The target was an HTH LytTR-type domain-containing protein from Vagococcus.

Target sequence: MNTYVKVNNHISNATIHFLKNHLYITSHQGYFKGQTISLKCQDIYYVTSTSVFGGKQICFSYENTYYTLYTQGLGMADYFERHLGL

Starting antibody Fv, with heavy (HC) and light (LC) chains each numbered sequentially: VH: EVQLQQSGPGLVKPSQTLSLTCAISGDSISSKSYHWNWIRQSPSRGLEWLGRTYYRLSWTNDYAVSVKSRITINPDTSKNQFSLQLNSVTPEDTAVYYCARVLFSSTPSDTYVKMDVWGQGTMVTVSS VL: QAVVTQPASVSGSPGQSITISCTGTSSDVGDFELISWYQQHPGKAPKLIIYEVSKRPSGISYRFSGSKSGNTASLTISGLQAEDEANYYCSSLGKDTSFGGGTKVTVL

Structure prediction before any mutation:
Amino acid sequence: MNTYVKVNNHISNATIHFLKNHLYITSHQGYFKGQTISLKCQDIYYVTSTSVFGGKQICFSYENTYYTLYTQGLGMADYFERHLGL
Amino acid sequence: EVQLQQSGPGLVKPSQTLSLTCAISGDSISSKSYHWNWIRQSPSRGLEWLGRTYYRLSWTNDYAVSVKSRITINPDTSKNQFSLQLNSVTPEDTAVYYCARVLFSSTPSDTYVKMDVWGQGTMVTVSS
Amino acid sequence: QAVVTQPASVSGSPGQSITISCTGTSSDVGDFELISWYQQHPGKAPKLIIYEVSKRPSGISYRFSGSKSGNTASLTISGLQAEDEANYYCSSLGKDTSFGGGTKVTVL
Repeated sequence: MNTYVKVNNHISNATIHFLKNHLYITSHQGYFKGQTISLKCQDIYYVTSTSVFGGKQICFSYENTYYTLYTQGLGMADYFERHLGL
Repeated sequence: EVQLQQSGPGLVKPSQTLSLTCAISGDSISSKSYHWNWIRQSPSRGLEWLGRTYYRLSWTNDYAVSVKSRITINPDTSKNQFSLQLNSVTPEDTAVYYCARVLFSSTPSDTYVKMDVWGQGTMVTVSS
Repeated sequence: QAVVTQPASVSGSPGQSITISCTGTSSDVGDFELISWYQQHPGKAPKLIIYEVSKRPSGISYRFSGSKSGNTASLTISGLQAEDEANYYCSSLGKDTSFGGGTKVTVL
């Protein structure tokens, strides 16, 4: 799935998918362009979800880095929330 | 409003297991917005985080490296409480033990992560 | 080992401003927003006074403010009062939560 991701204070378009208890984020622009970040789902902490106009914001921390996943539509939000235990 | 009430013995003999309980009122231990923590405080080490338990996907525990081999934190959903067990104690484990809640929540414009509610503390002495 | 460092003591006269520092690594402090401050009077549990670097919980006096520059977070107490005499702890709320060694504030 493609959407916007904020990593600390940097927003980029990224491909996001869950596989075998890992969250993969591949950034398509910015400093990390083309790099894939692999996060163990069990090591993701302080997971929140908030309704916003047109979707949801899903926030969490991993290894002292703060992430925001911006969703587009209910299908993407349900996919993220289900895999993150929301 | 959430309140934390601690209980457990204040004296434990060396090599035995220290066991404390923290009872939660005002919300469910299974809330996805809370982490349930144990912290201890002694003159030699100050405040020291020991570990936490919380529910996300399943019950999860994280333990401090310093005690990881000896610690267990267990939720008890039927009693709405969580426990601390610390095995093979020595006089170095003498401290005031606290349970505490971390609340995490968000709005469209803001995110909150705070350790805002603490139990009253339990003085545990490890002595023969 | 992920230790945040505080001075052992700070003193001031009533009405003055004092500042307590909390220094760590970039991962524990500099690039991390989950920095908290606690006040502890003798015999009491710690009380949250600042979270996320600079936010005050409801009921906490405006005299308490927080900031961060580089790898150092700071707690400032303005208009110092006798009741502010206590120990103050900073904390980094990472996956492995850490606390500073504490700072005793003395009001002269």

All structures and binding outcomes came from predicted complexes, and none was measured.

## Mutant 1

HC Pro108Gly + LC Phe32Leu replaced a CDR-H3 proline resting on target Thr50 and Val52 and a CDR-L1 ring lying against target Asn64. The mutant was predicted to bind on par with the template, the best design so far, which was kept. Gly108 only grazed target Gln57, Leu32 found no lasting partner, and HC Thr111 stopped packing against target Tyr66. Neither original side chain seemed essential.

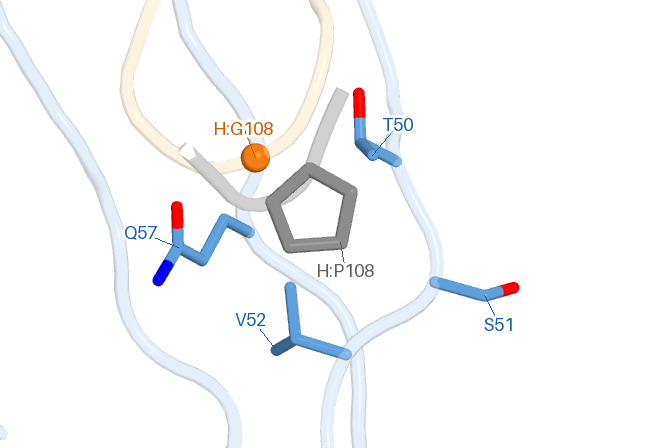
HC Pro108Gly, with the old residue in gray, the new in orange, and target Thr50, Val52 and Gln57 in blue. Here and below, any dashes link polar atoms that lie close in one sampled model; the discussion ignores those that don't recur across predictions.

## Mutant 2

HC Leu57Phe + LC Leu93Trp enlarged a CDR-H2 leucine sitting on target Leu84 and Gly85 and a CDR-L3 leucine brushing target Tyr45 and Tyr46. The variant showed sharply reduced predicted binding. No reliable complex emerged, so crowding by either ring was only a guess.

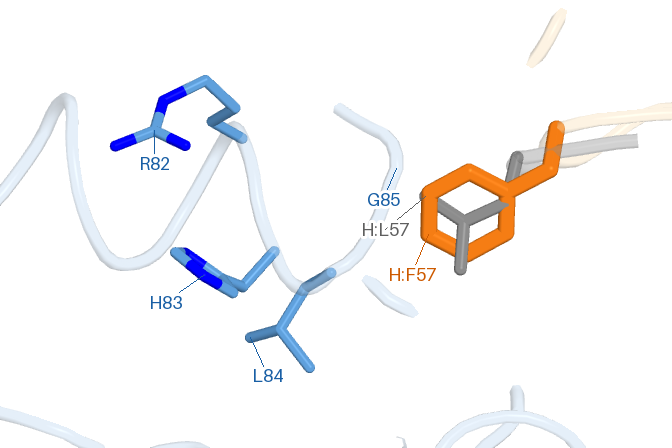
HC Leu57Phe beside target Arg82, His83, Leu84 and Gly85.

## Mutant 3

HC Ser106Thr + LC Asp31Ser changed a CDR-H3 serine hydrogen-bonded to target Thr48 and Thr50 and a CDR-L1 aspartate skimming target Asn8 and Asn64. Against the template, the computed outcome was a wash. Thr106 traded the hydrogen bonds for packing along target Thr48, Ser49 and Thr50, while Ser31 made no stable contact. HC Lys32 also lost its bond to the target Gly85 backbone. The added packing may have offset these losses.

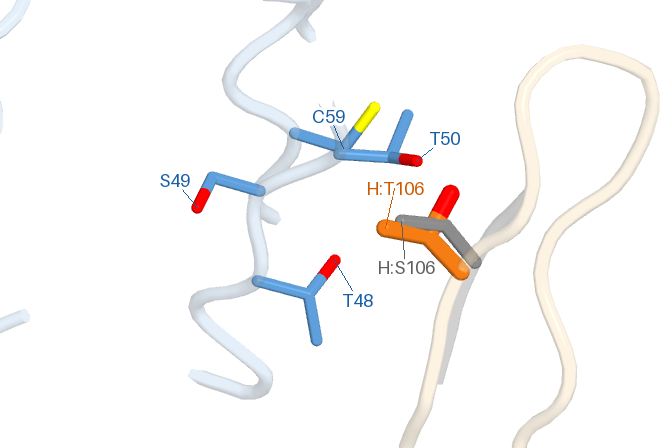
HC Ser106Thr with target Thr48, Ser49, Thr50 and Cys59.

## Mutant 4

HC Arg56Val + LC Phe32Gln replaced the ring on target Asn64 and a CDR-H2 arginine. That arginine hydrogen-bonded to the target backbone at Cys41, Ile44 and Leu84 and lay against Val47 and Gly85. The complex was predicted to be far looser than the template's, and its geometry was uncertain. Since LC 32 tolerated leucine, the likelier cause was valine, whose short side chain cannot donate hydrogen bonds to backbone carbonyls.

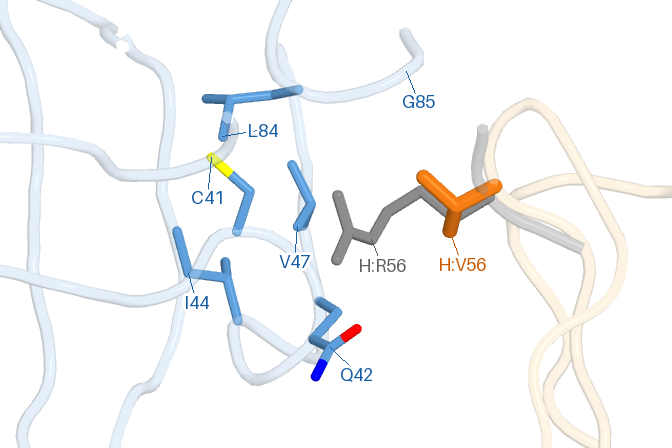
HC Arg56Val laid onto the template's pose, with target Cys41, Ile44 and Leu84.

## Mutant 5

HC Thr111Trp + HC Val113Phe put aromatics into CDR-H3, where the threonine had hydrogen-bonded to target Tyr66 and the valine had leaned on target Tyr46. This was predicted to be a much poorer binder than the template. It could not be placed with confidence, perhaps because the tyrosines left little room for more rings.

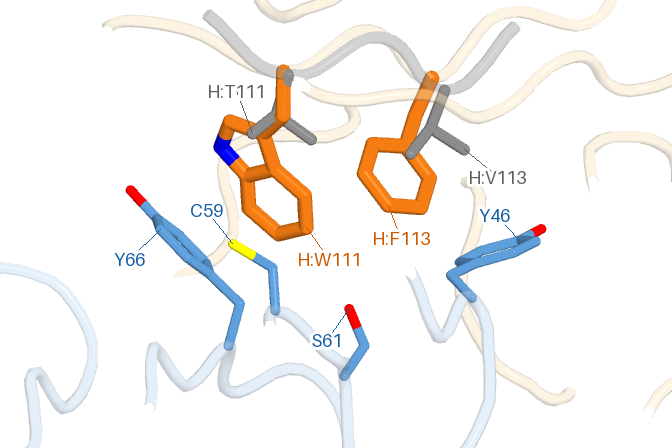
HC Thr111Trp + HC Val113Phe near target Tyr46 and Tyr66.

## Mutant 6

HC Phe104Arg + LC Ser27Asp introduced charges at a CDR-H3 ring covering target Tyr46 and Val47 and a CDR-L1 serine whose backbone bonded to target Asn64. The variant showed reduced binding in the prediction. No trustworthy pose explained this, though a charge would plausibly suit the phenylalanine's nonpolar site poorly.

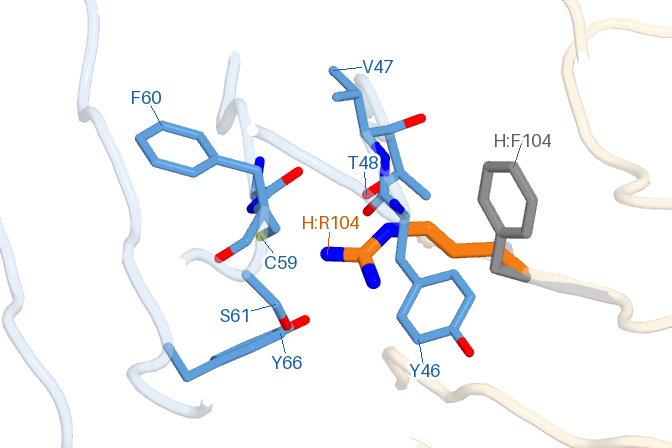
HC Phe104Arg superposed on the template's pose, with target Tyr46, Val47 and Thr48.

## Mutant 7

HC Lys32Arg + HC Tyr54Ile altered a CDR-H1 lysine bonded to the target Gly85 backbone and a CDR-H2 tyrosine just reaching target Gln42 and Ile44. The predicted outcome was a large loss relative to the template. No dependable arrangement was found, and the modest original contacts did not explain so steep a drop.

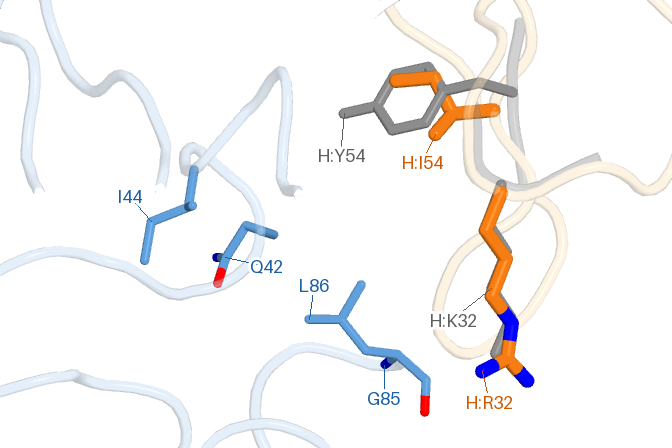
HC Lys32Arg + HC Tyr54Ile with target Gln42, Ile44, Gly85 and Leu86.

## Mutant 8

HC Ser105Phe + LC Leu93Phe enlarged a CDR-H3 serine grazing target Thr48 and the leucine at the edge of target Tyr45 and Tyr46. The modelled complex was tighter, and this mutant became the template.

Phe105 settled against target Thr48, while Phe93 stayed peripheral. HC Ser106 now bonded to Thr48 through its backbone instead of its side chain, hydrogen-bonded to the target Tyr46 backbone and touched target Cys59. HC Val102 eased off Tyr46, and HC Phe104 off target Val47. Phe105 may have reseated the loop along the target strand, but neither swap was tested alone.

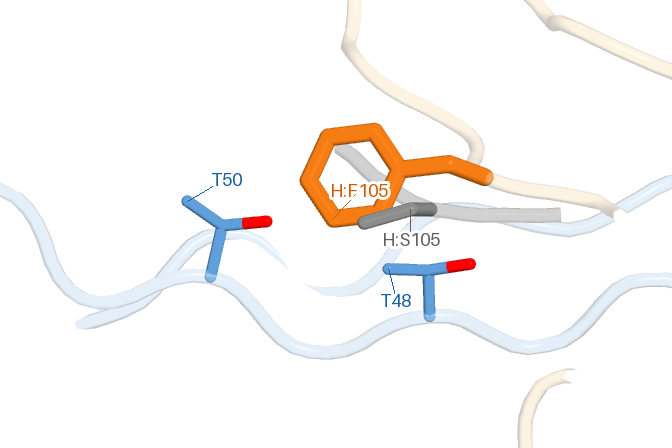
HC Ser105Phe beside target Thr48 and Thr50.

## Mutant 9

HC Val113Trp + LC Phe93Met replaced the valine against target Tyr46 and the newly added ring near target Tyr45 and Tyr46. The mutant was expected to bind far more poorly than the template. Its pose was unresolved, but a second loss involving an aromatic at HC 113 suggested limited space there.

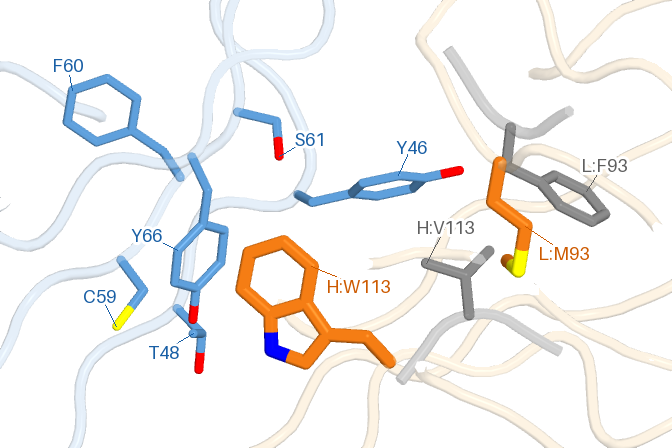
HC Val113Trp + LC Phe93Met with target Tyr46, Cys59 and Tyr66.

## Mutant 10

HC Val102Leu + LC Glu33Gly changed a CDR-H3 valine now scarcely reaching target Tyr46 and a CDR-L1 glutamate whose backbone bonded to target Tyr66. The variant showed improved predicted binding, and both swaps were carried forward.

Leu102 still only brushed Tyr46, and Gly33 had no persistent contact. The gains lay elsewhere: LC Ser27 packed against target Asn64, LC Phe32 met target Asn8, and the LC Gly94 backbone bonded to Tyr46. Glycine's flexibility or leucine's bulk may have helped the neighboring loops settle.

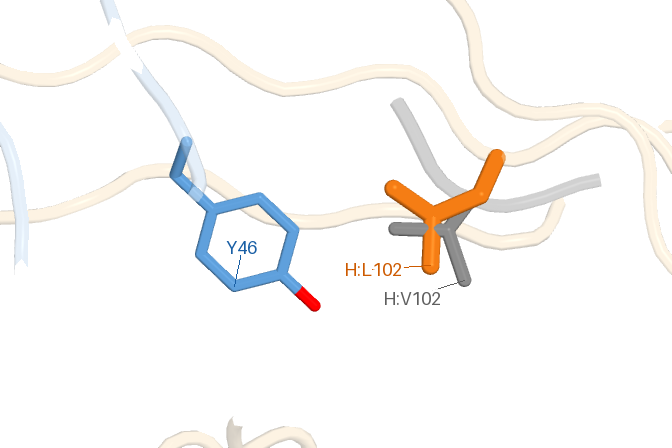
HC Val102Leu next to target Tyr46.

## Mutant 11

HC Leu57Ile + LC Phe93Leu reshaped the leucine against target Cys41, Leu84 and Gly85 and reverted the ring skimming target Tyr46. The computed outcome was a heavy loss against the template, with no credible pose. Leucine at LC 93 had been compatible with the starting complex, so suspicion fell on isoleucine, which branches closer to the backbone.

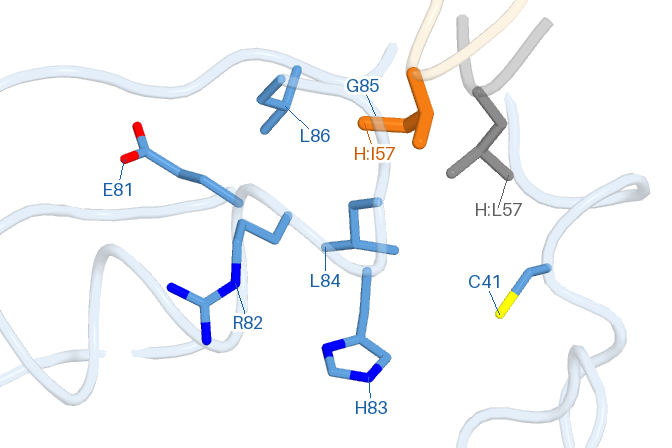
HC Leu57Ile laid onto the template's pose, with target Cys41, Leu84 and Gly85.

## Mutant 12

HC Phe104His alone changed the ring lying across target Tyr46 and Val47. The complex was predicted to be looser than the template's. His104 kept Tyr46 but lost Val47. Elsewhere, HC Lys32 picked up target Leu86 and LC Lys95 stopped packing against target Asp43. The smaller, more polar ring probably covered the hydrophobic patch less well.

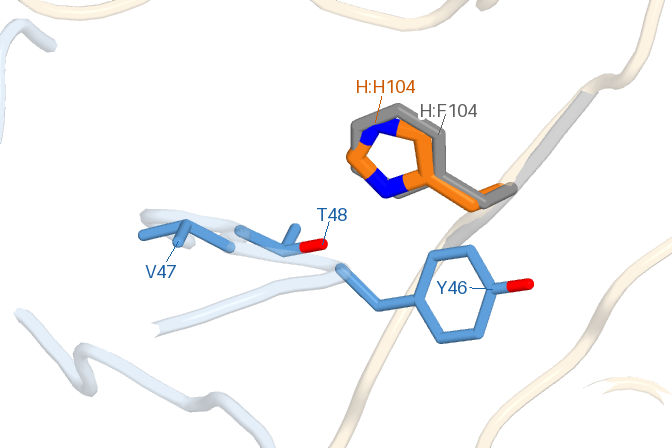
HC Phe104His with target Tyr46, Val47 and Thr48.

## Mutant 13

HC Ser106Glu + LC Gly94Phe replaced the serine engaging target Tyr46, Thr48 and Cys59 and the CDR-L3 glycine whose backbone bonded to Tyr46. The prediction was a poorer binder than the template. The antibody adopted a different pose, with Glu106 against target His10, Gly30 and Tyr31 and bonded to the Ile11 and Tyr31 backbones. Phe94 hardly reached Tyr31. The original site perhaps could not accommodate the negative charge or the added ring.

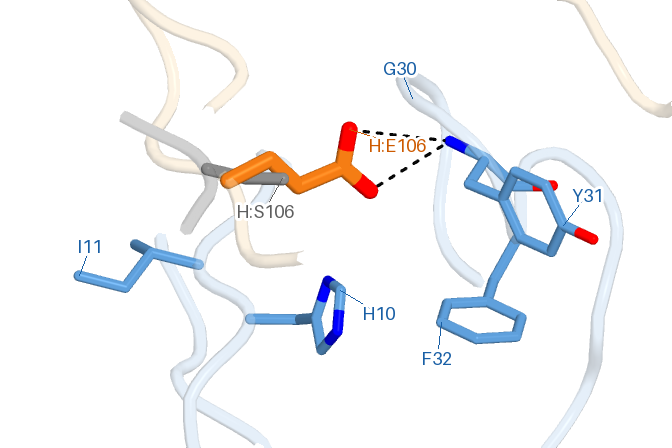
HC Ser106Glu with target His10, Ile11, Gly30 and Tyr31, the old binder laid onto the new pose.

## Mutant 14

HC Arg56Val + HC Thr107Phe changed the arginine bonded to the target backbone at Cys41, Ile44 and Leu84 and a CDR-H3 threonine grazing target Cys59. The variant showed greatly reduced modelled binding and no well-defined pose. Both mutants bearing Val56 fell steeply, which implicated the missing arginine without isolating it.

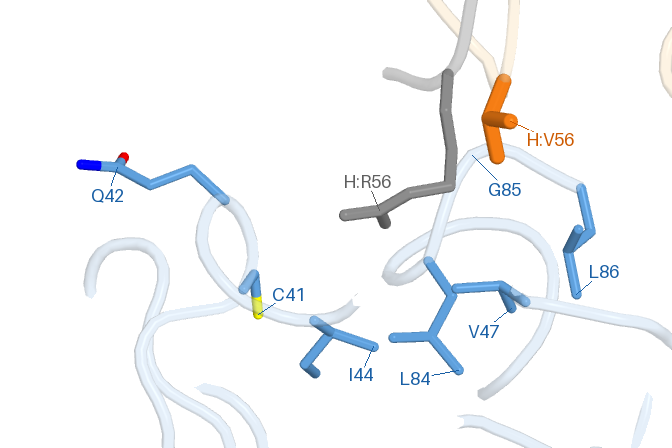
HC Arg56Val superposed on the template's pose, with target Cys41, Ile44, Val47 and Leu84.

## Mutant 15

HC Ser106Arg + LC Phe32His replaced the serine at target Tyr46, Thr48 and Cys59 and the ring now touching target Asn8 and Tyr66. The predicted outcome was a wash, so the template stayed.

Arg106 kept the backbone bond to Thr48, stretched over Tyr46, Cys59 and Tyr66, and bonded to target Ser61 and the Phe60 backbone. His32 held only Tyr66, and LC Ser27 lost its packing on target Asn64. The gains may have been cancelled by these losses or by the cost of burying a charge.

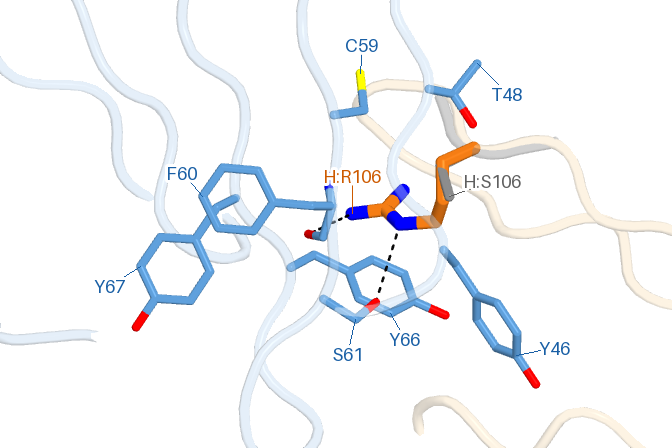
HC Ser106Arg among target Tyr46, Cys59, Phe60, Ser61 and Tyr66.

## Mutant 16

LC Phe32Asn alone replaced the ring against target Asn8 and Tyr66. The complex was computed to be tighter than the template's, and the swap was kept. Asn32 still lay against Tyr66 and added hydrogen bonds to Asn8 and the target Asn64 backbone, while the LC Ser27 backbone regained its bond to Asn64. A short amide, able to donate and accept hydrogen bonds, apparently matched this polar edge better than a ring.

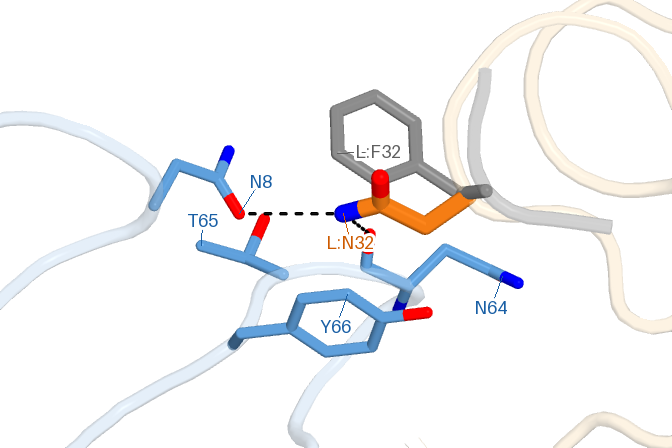
LC Phe32Asn with target Asn8, Asn64, Thr65 and Tyr66.

## What the predictions favored

Mutant 16 was the best design, predicted to bind far better than the start. It carried HC Val102Leu + HC Ser105Phe + LC Phe32Asn + LC Glu33Gly + LC Leu93Phe.

Final sequence: VH: EVQLQQSGPGLVKPSQTLSLTCAISGDSISSKSYHWNWIRQSPSRGLEWLGRTYYRLSWTNDYAVSVKSRITINPDTSKNQFSLQLNSVTPEDTAVYYCARLLFFSTPSDTYVKMDVWGQGTMVTVSS VL: QAVVTQPASVSGSPGQSITISCTGTSSDVGDNGLISWYQQHPGKAPKLIIYEVSKRPSGISYRFSGSKSGNTASLTISGLQAEDEANYYCSSFGKDTSFGGGTKVTVL

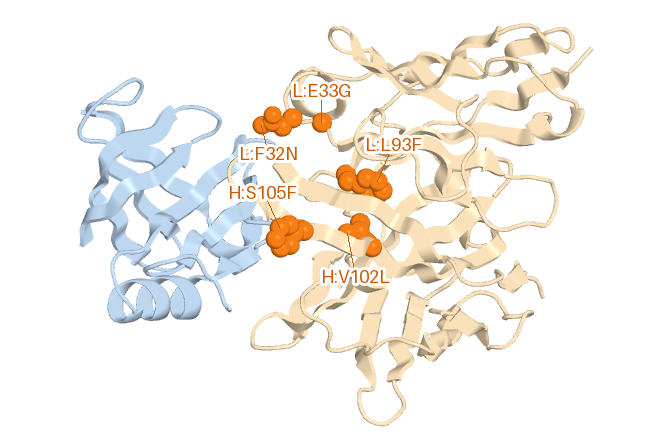
The final complex, with the target pale blue, the binder pale orange and the changed side chains as orange spheres.

The predictions favored a snug enclosure of target Tyr46 by HC His35, Phe104, Thr111 and Val113 and LC Leu34, with phenylalanine preferred over histidine at HC 104. Alongside, HC Phe105 covered target Thr48 and the HC 106 backbone bonded to it. Serine sufficed there, though threonine and arginine were tolerated in paired swaps.

On one flank, the favored designs kept the long hydrogen-bond donor HC Arg56 and the aliphatic HC Leu57 against target Leu84 and Gly85. On the other, they gained from a small amide at LC 32 facing target Asn8 and Asn64, the only improvement traced to a single swap.

The predictions argued against valine at HC 56, phenylalanine or isoleucine at HC 57, arginine at HC 104, glutamate at HC 106, and aromatics at HC 111, HC 113 or LC 94, although each of these warnings rested on paired swaps.